# An antibody interface with glycine cleavage system H protein

The target was a bacterial glycine cleavage system H protein, the small lipoyl carrier that shuttles intermediates between enzymes during glycine breakdown. The binding site lay across several strands, a loop and a nearby helical patch, where acidic side chains sat among valines and a tyrosine.

Target sequence: MAINGEFYFAKSHEWISKNADDKFYIGISDFAQSELGDVVYVSFPEVGKVYEKGDKIGEIESVKSVSEIYAPVSLKIISVNSKLNDNPELINRQPYDAGFVAEAEVSDSSDVDGLMDKNAYESFITSIHE

The binder was an antibody Fv, made of heavy-chain and light-chain variable domains.

Starting design: VH: QVQLQESGPGLVKPSETLSLTCTVSGFSVSSHGLHWVRQAPGKGLEWLGVIYPFGITVYNTPFTSRLTISVDTSKNQFSLKLSSVTAADTAVYYCARRDDFALDHWGQGTLVTVSS VL: EIVLTQSPDFQSVTPKEKVTITCRASQSVNSKLHWYQQKPDQSPKLLIKHASTYESGIPSRFSGSGSGTDFTLTINSLEAEDAATYYCQQSYQKPYTFGQGTKLEIK

Computed backbone of the complex, before any changes:
Amino acid sequence: MAINGEFYFAKSHEWISKNADDKFYIGISDFAQSELGDVVYVSFPEVGKVYEKGDKIGEIESVKSVSEIYAPVSLKIISVNSKLNDNPELINRQPYDAGFVAEAEVSDSSDVDGLMDKNAYESFITSIHE
Amino acid sequence: QVQLQESGPGLVKPSETLSLTCTVSGFSVSSHGLHWVRQAPGKGLEWLGVIYPFGITVYNTPFTSRLTISVDTSKNQFSLKLSSVTAADTAVYYCARRDDFALDHWGQGTLVTVSS
Amino acid sequence: EIVLTQSPDFQSVTPKEKVTITCRASQSVNSKLHWYQQKPDQSPKLLIKHASTYESGIPSRFSGSGSGTDFTLTINSLEAEDAATYYCQQSYQKPYTFGQGTKLEIK
Repeated sequence: MAINGEFYFAKSHEWISKNADDKFYIGISDFAQSELGDVVYVSFPEVGKVYEKGDKIGEIESVKSVSEIYAPVSLKIISVNSKLNDNPELINRQPYDAGFVAEAEVSDSSDVDGLMDKNAYESFITSIHE
Repeated sequence: QVQLQESGPGLVKPSETLSLTCTVSGFSVSSHGLHWVRQAPGKGLEWLGVIYPFGITVYNTPFTSRLTISVDTSKNQFSLKLSSVTAADTAVYYCARRDDFALDHWGQGTLVTVSS
Repeated sequence: EIVLTQSPDFQSVTPKEKVTITCRASQSVNSKLHWYQQKPDQSPKLLIKHASTYESGIPSRFSGSGSGTDFTLTINSLEAEDAATYYCQQSYQKPYTFGQGTKLEIK
């Protein structure tokens, strides 16, 4: 599966991408997976549940630590990437593609305009290391 | 019913390898993270390490050169080997299962004494 | 590594009294803090996970609270069978660490 839409990023390092037929995918950034290390477990959001921006929707455990996943915008979870149950390393290997966490609906797709695009996000992660 | 049971020699000579087996029932060794924890006599609990279903291991820093945790899926067991032991390795050794980020079931523990 | 410091180290208590045990983490563990009870000559038993969630079969007199760095285990009406050593443990970051323990004795 290829995620072809534009990527928008939260300060907490989640991404959301609008794709064909108003399908949105969410996951964690390449920066986040590299800071976490090897992923060993994913606690998924609840399918069918509506989350508000900033709500905890799940967790990712690595060999180092646990990181919480927060909703980057208000959204409803449509499905989860169940391949991560057997292959959680997809988050490390393909964070923007096969390593996505969930598919969501976003009732107001303009909400993603308040997030960072790729260039703004790259500047952001550089600034927090200084 | 979830159960874990440690087994192995209770006495090990200094410089030799401490070897323990944990036999589990009520779940598969391939379905959960599996941990070893020890407790020196009269002391607190010390986490040794974990093996995950995919064979990934994480060891506590002081043990990285001496500790091996492995799994035998055919026997539904996992094991601990600690090389080059000294008197400081005398402890009760526990195996434990991790579920939902916590150690929800523990074995009864087995005392291992390191002595000449 | 994350150091967990419990208080008190030891407490002698009267049955039916309320007992409070604290656990302070050297850095945030969010809610990945768990409480274990260890009776003499027994293995640890999980009481509370994720700071405040009861394990099945645990008496309702036990409760947990907190997040981040400051956590509390409370026994609302102590019973004689609660004489034990209590440990907090974090699973937020490897290596997993335990507090030094709090021993409760009955007067």

Residues were numbered sequentially along each chain, without an antibody numbering scheme. All structures and binding effects were predicted by computation, and none was measured in an experiment.

In the starting model, target Glu61 formed salt bridges with heavy-chain Arg98 and light-chain Lys94 and a hydrogen bond with heavy-chain Tyr52. Other residues of the antibody's binding loops, the CDRs, lay against the surrounding surface. Each mutant carried one substitution and was compared with the working design, meaning the best design up to that point.

## The light-chain loops and the target's glutamates

Light-chain K32Y, in CDR-L1, gave a large predicted gain in affinity. The lysine had formed a salt bridge with target Glu59, but it had also sat near the positive charge of target Lys56. Tyrosine hydrogen-bonded to target Glu59 and Glu68 and rested against Val66 and Glu68. A neutral ring with a hydroxyl probably suited this mixed patch because it could engage the acids and cover nonpolar surface without repelling Lys56. This mutant became the working design.

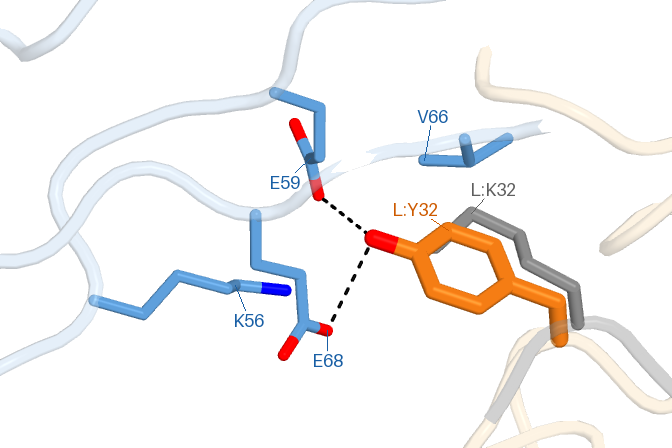
Light-chain K32Y, with the old side chain in gray, the new one in orange, and target Lys56, Glu59, Val66 and Glu68 in blue. Throughout, dashed lines are the polar contacts of just the one model drawn; the description keeps to bonds found in a majority of the models.

Light-chain K94L, in CDR-L3, was expected to reduce affinity sharply. Besides its salt bridge with target Glu61, the lysine had hydrogen-bonded to the backbone of target Ser62, while its own backbone paired with that of target Lys64. The leucine mutant could not be placed reliably on the target, so its contacts were unknown. Leucine's side chain offered neither charge nor a hydrogen-bond donor, which was the likely cause of the loss. Lys94 was retained.

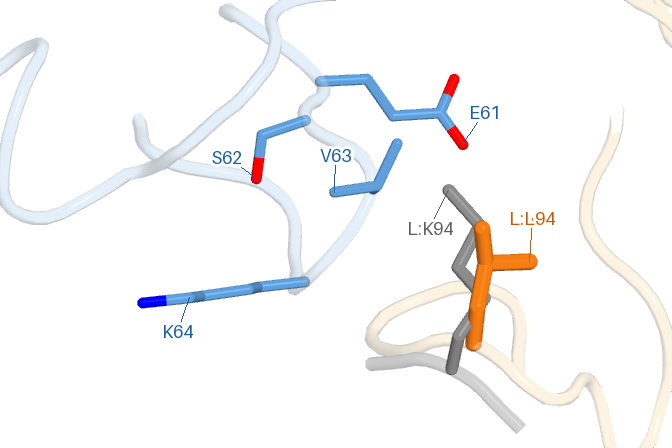
Light-chain K94L, shown with target Glu61, Ser62, Val63 and Lys64.

With heavy-chain Y52V, in CDR-H2, predicted affinity was much lower. The tyrosine had lain against target Val40 and Glu61 and hydrogen-bonded to the latter. No dependable binding arrangement emerged for the mutant. Valine, short and branched close to the backbone, probably could not reach across the surface that the ring had covered, and the substitution was dropped.

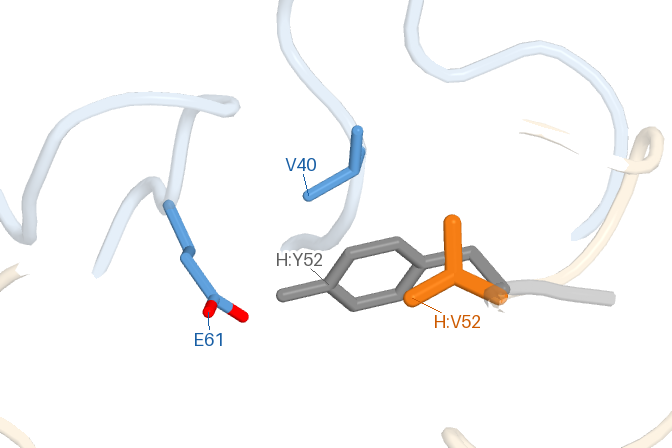
Heavy-chain Y52V superimposed on the earlier design's pose, beside target Val40 and Glu61.

Light-chain Y32R brought a large predicted loss. It removed the tyrosine that had bonded to target Glu59 and Glu68 and covered Val66, and the modelled complex was too uncertain to show what arginine did instead. Although the nearby glutamates might have seemed to invite a positive charge, both lysine and arginine fared far worse than tyrosine here. Repulsion from target Lys56 and loss of the ring's fit were plausible reasons. The working design kept Tyr32.

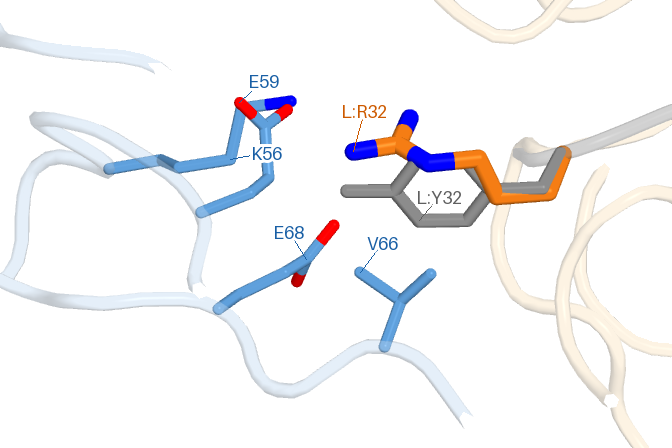
Light-chain Y32R overlaid on the earlier design's pose, with target Lys56, Glu59, Val66 and Glu68.

Light-chain Q93E, in CDR-L3, left predicted affinity about the same. Glutamine had only grazed target Lys64 and Ser65, whereas glutamate settled more closely against Ser65. The new negative charge formed no salt bridge with Lys64, a reminder that neighboring opposite charges need not pair. The substitution was not carried forward.

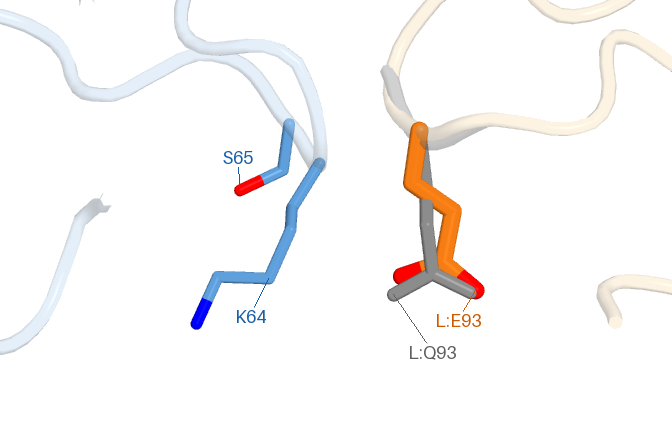
Light-chain Q93E next to target Lys64 and Ser65.

## The heavy-chain loops near target Val40 and Tyr41

Heavy-chain F54N, in CDR-H2, was expected to enhance affinity. Phenylalanine had pressed against target Val40 and Pro88, while the smaller asparagine made only glancing contact with target Val39, Asp86, Pro88 and Glu89. These lighter contacts did not themselves explain the gain. One possibility was that a small polar amide was easier to accommodate beside this partly acidic edge than a bulky hydrophobic ring. Asn54 entered the working design.

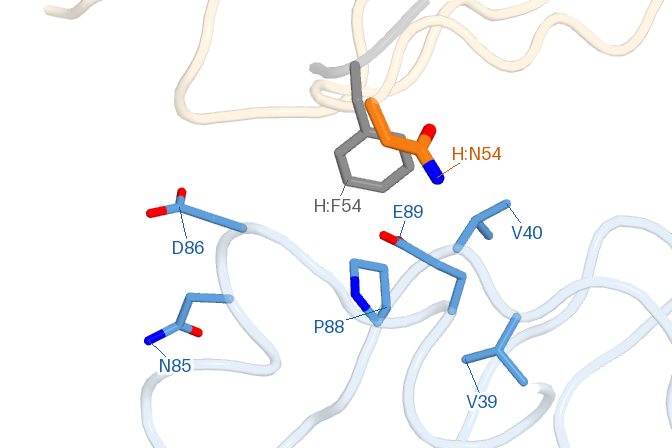
Heavy-chain F54N among target Val39, Val40, Asn85, Asp86, Pro88 and Glu89.

Heavy-chain H32Y, in CDR-H1, made no appreciable difference to predicted affinity. Neither histidine nor tyrosine maintained contact with the target, so the larger ring apparently had nothing to engage, despite belonging to a binding loop. His32 stayed.

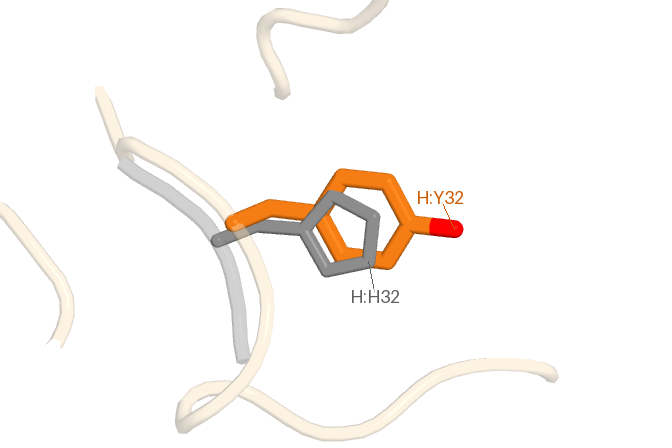
Heavy-chain H32Y, with no target residue near enough to be drawn.

At the next position, heavy-chain G33P produced a predicted gain. Glycine had made no lasting contact, but proline sat against target Tyr41. Its neighbors changed too: heavy-chain Tyr52 and Pro53 now also met Tyr41, and heavy-chain Asn54 hydrogen-bonded to the backbone of target Val40. In exchange, heavy-chain Phe101 lost contact with Tyr41, and light-chain Tyr32 fitted less closely against target Glu59, though their hydrogen bond remained.

The benefit probably came from a snugger enclosure for Tyr41. Replacing the most flexible residue with the most constrained may also have steadied the loop. The working design now carried heavy-chain G33P and F54N together with light-chain K32Y.

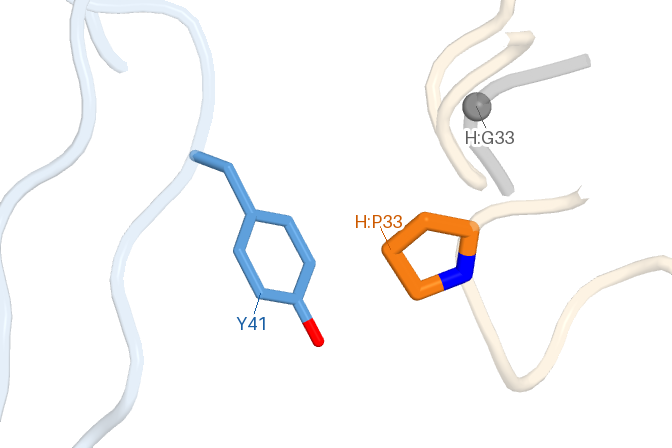
Heavy-chain G33P beside target Tyr41.

## The aromatic residues facing target Glu59, Glu61 and Glu68

Predicted affinity was essentially unchanged by heavy-chain F101R, in CDR-H3. Phenylalanine had lain across target Glu59, Glu61 and Val66. Arginine preserved the contacts with Glu59 and Val66 and formed a salt bridge with Glu61. Light-chain Tyr96 also gained a hydrogen bond to Glu61, and heavy-chain Asp100 no longer sat close to the like charge of Glu59, although light-chain Lys94 lost its close fit against target Lys64. The cost of stripping water from another charged group may have cancelled these apparent electrostatic advantages. Phe101 was kept.

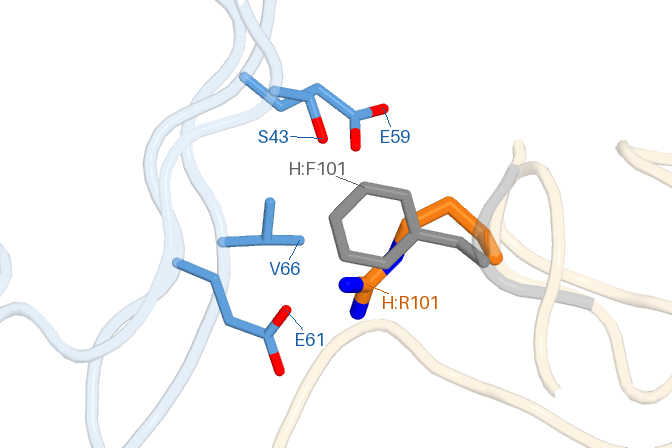
Heavy-chain F101R with target Ser43, Glu59, Glu61 and Val66.

Heavy-chain Y52M was predicted to bind about as well as the working design. Methionine still reached target Val40 and Tyr41 but gave up the tyrosine's contact and hydrogen bond with Glu61. Packing also lapsed between heavy-chain Pro33 and target Tyr41, and between light-chain Lys94 and target Lys64. Set beside the earlier valine mutant, this suggested that nonpolar reach mattered more at position 52 than the hydroxyl did. The substitution was not adopted.

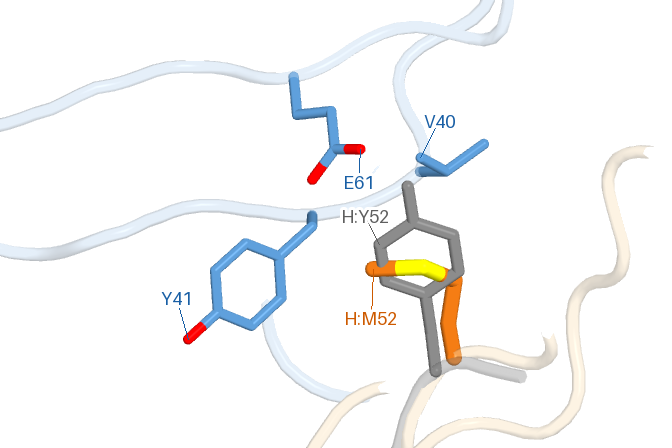
Heavy-chain Y52M facing target Val40, Tyr41 and Glu61.

For light-chain Y32L, predicted affinity was lower. Leucine retained the contact with target Val66, but it could not hydrogen-bond to Glu59 or Glu68 and no longer rested against the latter. Nearby, light-chain Tyr92 and Lys94 lost their packing with target Val66 and Lys64, respectively. Hydrophobic bulk thus seemed to supply only part of what tyrosine offered, although the penalty was smaller than it had been with arginine. Tyr32 remained in place.

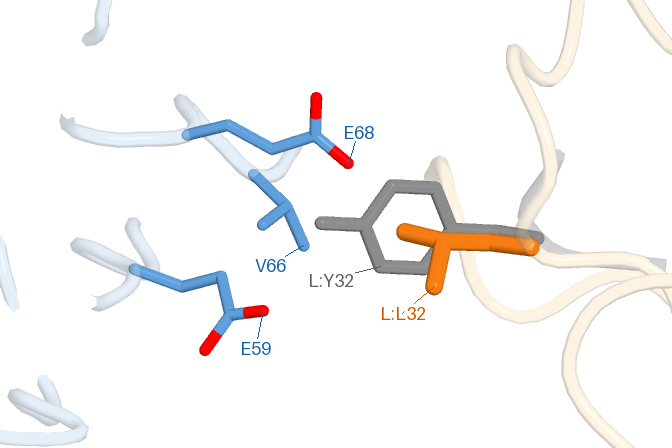
Light-chain Y32L alongside target Glu59, Val66 and Glu68.

## Along heavy-chain CDR-H2 and light-chain CDR-L3

Heavy-chain I56N gave neither a clear predicted gain nor a loss. Isoleucine had leaned on target Val40, whereas asparagine only brushed Val39, Val40 and Pro88. The hydrogen bond from heavy-chain Asn54 to the Val40 backbone also disappeared, which suggested that neither it nor the isoleucine contact was essential. The working design kept Ile56.

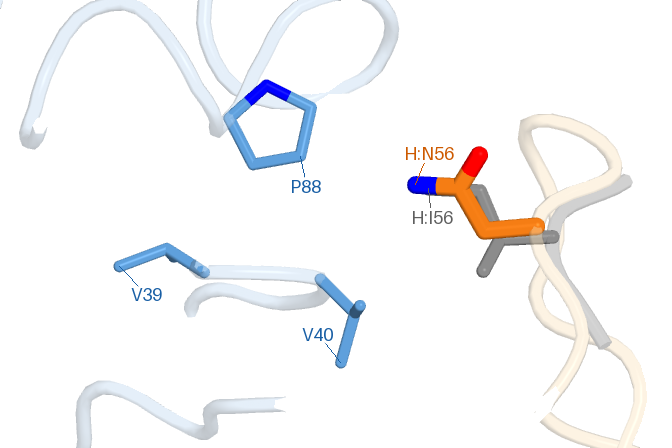
Heavy-chain I56N near target Val39, Val40 and Pro88.

With heavy-chain V58I, predicted affinity held steady. Valine had scarcely reached target Val63, and the extra carbon of isoleucine made a fuller contact there, while the packing of light-chain Lys94 against target Lys64 was lost. The added nonpolar contact may have been too small to matter, and the substitution was set aside.

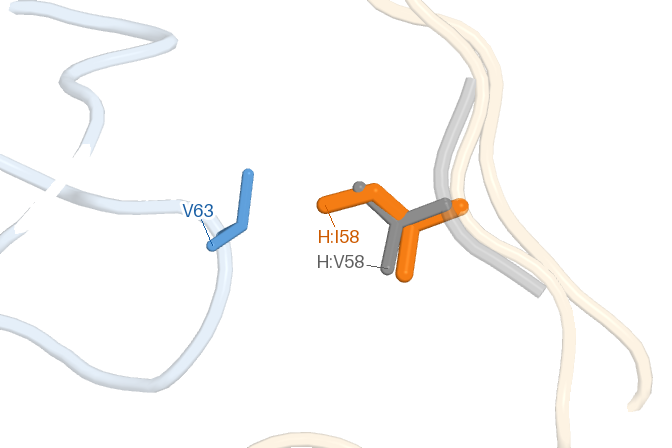
Heavy-chain V58I opposite target Val63.

Heavy-chain Y52R was expected to reduce affinity greatly. Arginine still lay against target Val40 and Tyr41, and it replaced the tyrosine's hydrogen bond to Glu61 with a salt bridge. However, heavy-chain Pro33 and Pro53 both lost contact with target Tyr41. Light-chain Tyr32 also lost its hydrogen bond to target Glu68 while fitting more closely against Glu59.

Because heavy-chain Arg98 and light-chain Lys94 already paired with Glu61, another positive charge may have added little while disturbing the enclosure around Tyr41. Arginine had reached the same glutamate without penalty from heavy-chain position 101, so the location of the charge seemed to matter. Tyr52 was retained.

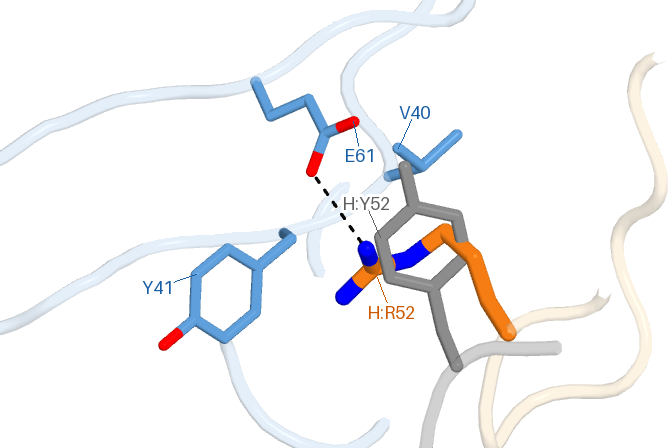
Heavy-chain Y52R with target Val40, Tyr41 and Glu61.

Light-chain Y92L, in CDR-L3, had little effect on predicted affinity. Leucine lost the tyrosine's packing against target Val66, and light-chain Lys94 lost its own against target Lys64, but the main-chain hydrogen bond between position 92 and Val66 survived. That bond required no particular side chain, which could explain the tolerance. The working design was left as it was.

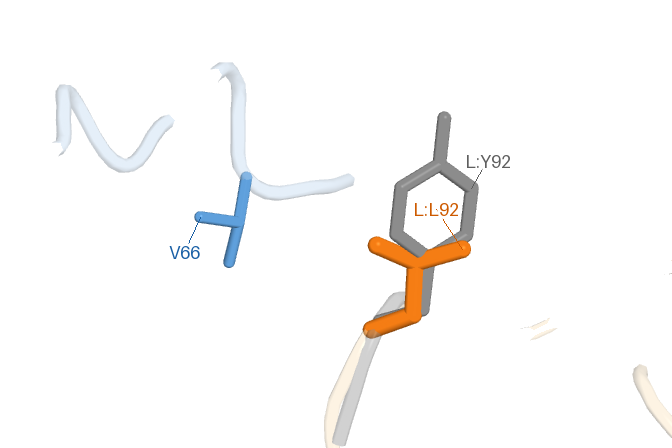
Light-chain Y92L next to target Val66.

Heavy-chain I56F came out roughly level with the working design in predicted affinity. The ring kept the isoleucine's contact with target Val40 and extended to Val63. Against this, heavy-chain Asn54 lost its hydrogen bond to the Val40 backbone, and light-chain Lys94 fitted less closely against target Lys64. With isoleucine, asparagine and phenylalanine all faring alike, position 56 appeared permissive. The substitution was not taken up.

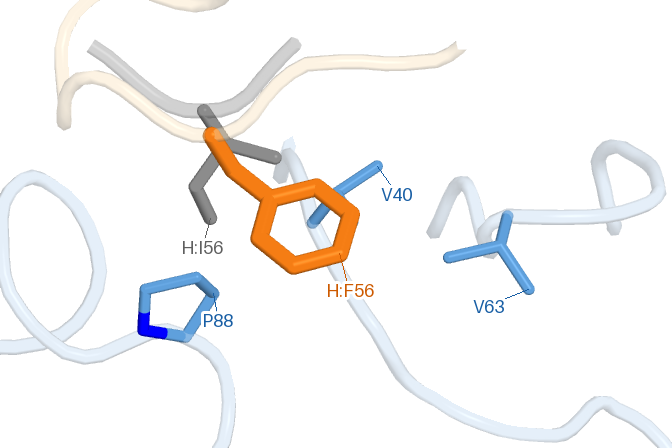
Heavy-chain I56F among target Val40, Val63 and Pro88.

Light-chain Q93L was expected to leave affinity much as it was. Like glutamine, leucine only skimmed target Lys64 and Ser65. Polar, acidic and hydrophobic side chains had all given similar predictions here, probably because the position engaged the target so lightly. Gln93 stayed.

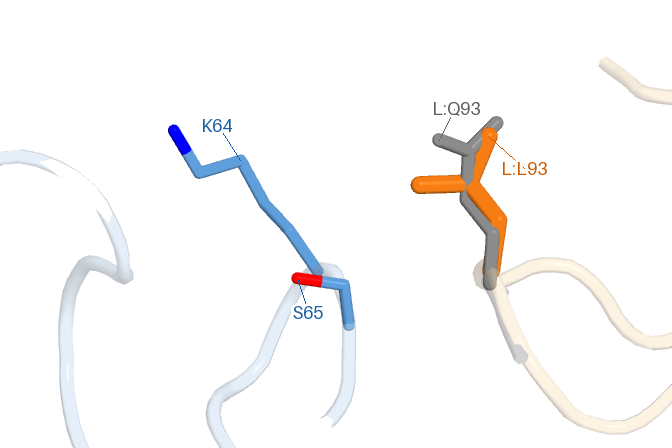
Light-chain Q93L beside target Lys64 and Ser65.

## The interface as a whole

The best design of the series combined light-chain K32Y with heavy-chain F54N and G33P. Its predicted affinity was much higher than that of the starting design, and its interface was modelled with confidence.

Final design: VH: QVQLQESGPGLVKPSETLSLTCTVSGFSVSSHPLHWVRQAPGKGLEWLGVIYPNGITVYNTPFTSRLTISVDTSKNQFSLKLSSVTAADTAVYYCARRDDFALDHWGQGTLVTVSS VL: EIVLTQSPDFQSVTPKEKVTITCRASQSVNSYLHWYQQKPDQSPKLLIKHASTYESGIPSRFSGSGSGTDFTLTINSLEAEDAATYYCQQSYQKPYTFGQGTKLEIK

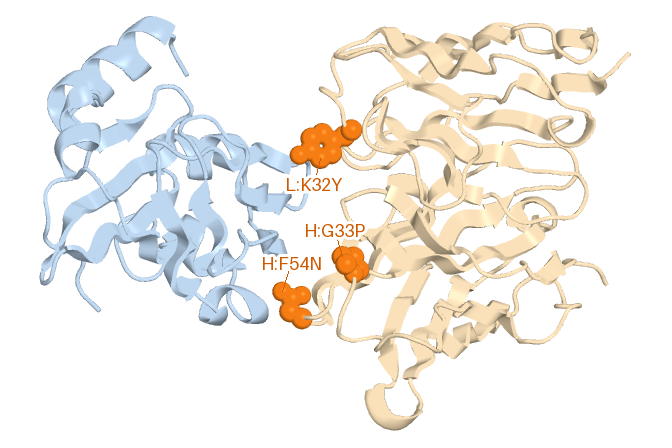
The whole final complex, with the target in pale blue, the binder in pale orange, and the side chains introduced by light-chain K32Y and heavy-chain G33P and F54N as orange spheres.

On the light chain, the predictions favored tyrosine at position 32, where one side chain could cover target Val66 and hydrogen-bond to Glu59 and Glu68. They also favored lysine at position 94, paired with target Glu61. Heavy-chain Arg98 shared that glutamate, but it was never varied, so its contribution remained untested.

On the heavy chain, the predictions favored a long, uncharged, largely nonpolar residue at position 52, either tyrosine or methionine, lying over target Val40 and Tyr41. Proline was preferred to glycine at position 33, beside Tyr41, and the small polar asparagine to phenylalanine at position 54. Heavy-chain positions 32, 56, 58 and 101 and light-chain positions 92 and 93 accepted the alternatives tried without a clear predicted benefit.

The predictions argued against a positive charge at light-chain 32 or heavy-chain 52, leucine in place of light-chain Tyr32 or Lys94, and a side chain as short as valine at heavy-chain 52. Although the site was rich in glutamates, extra salt bridges brought no predicted gain. The favored designs kept the existing charge pairs at target Glu61 and surrounded them with well-fitting neutral side chains.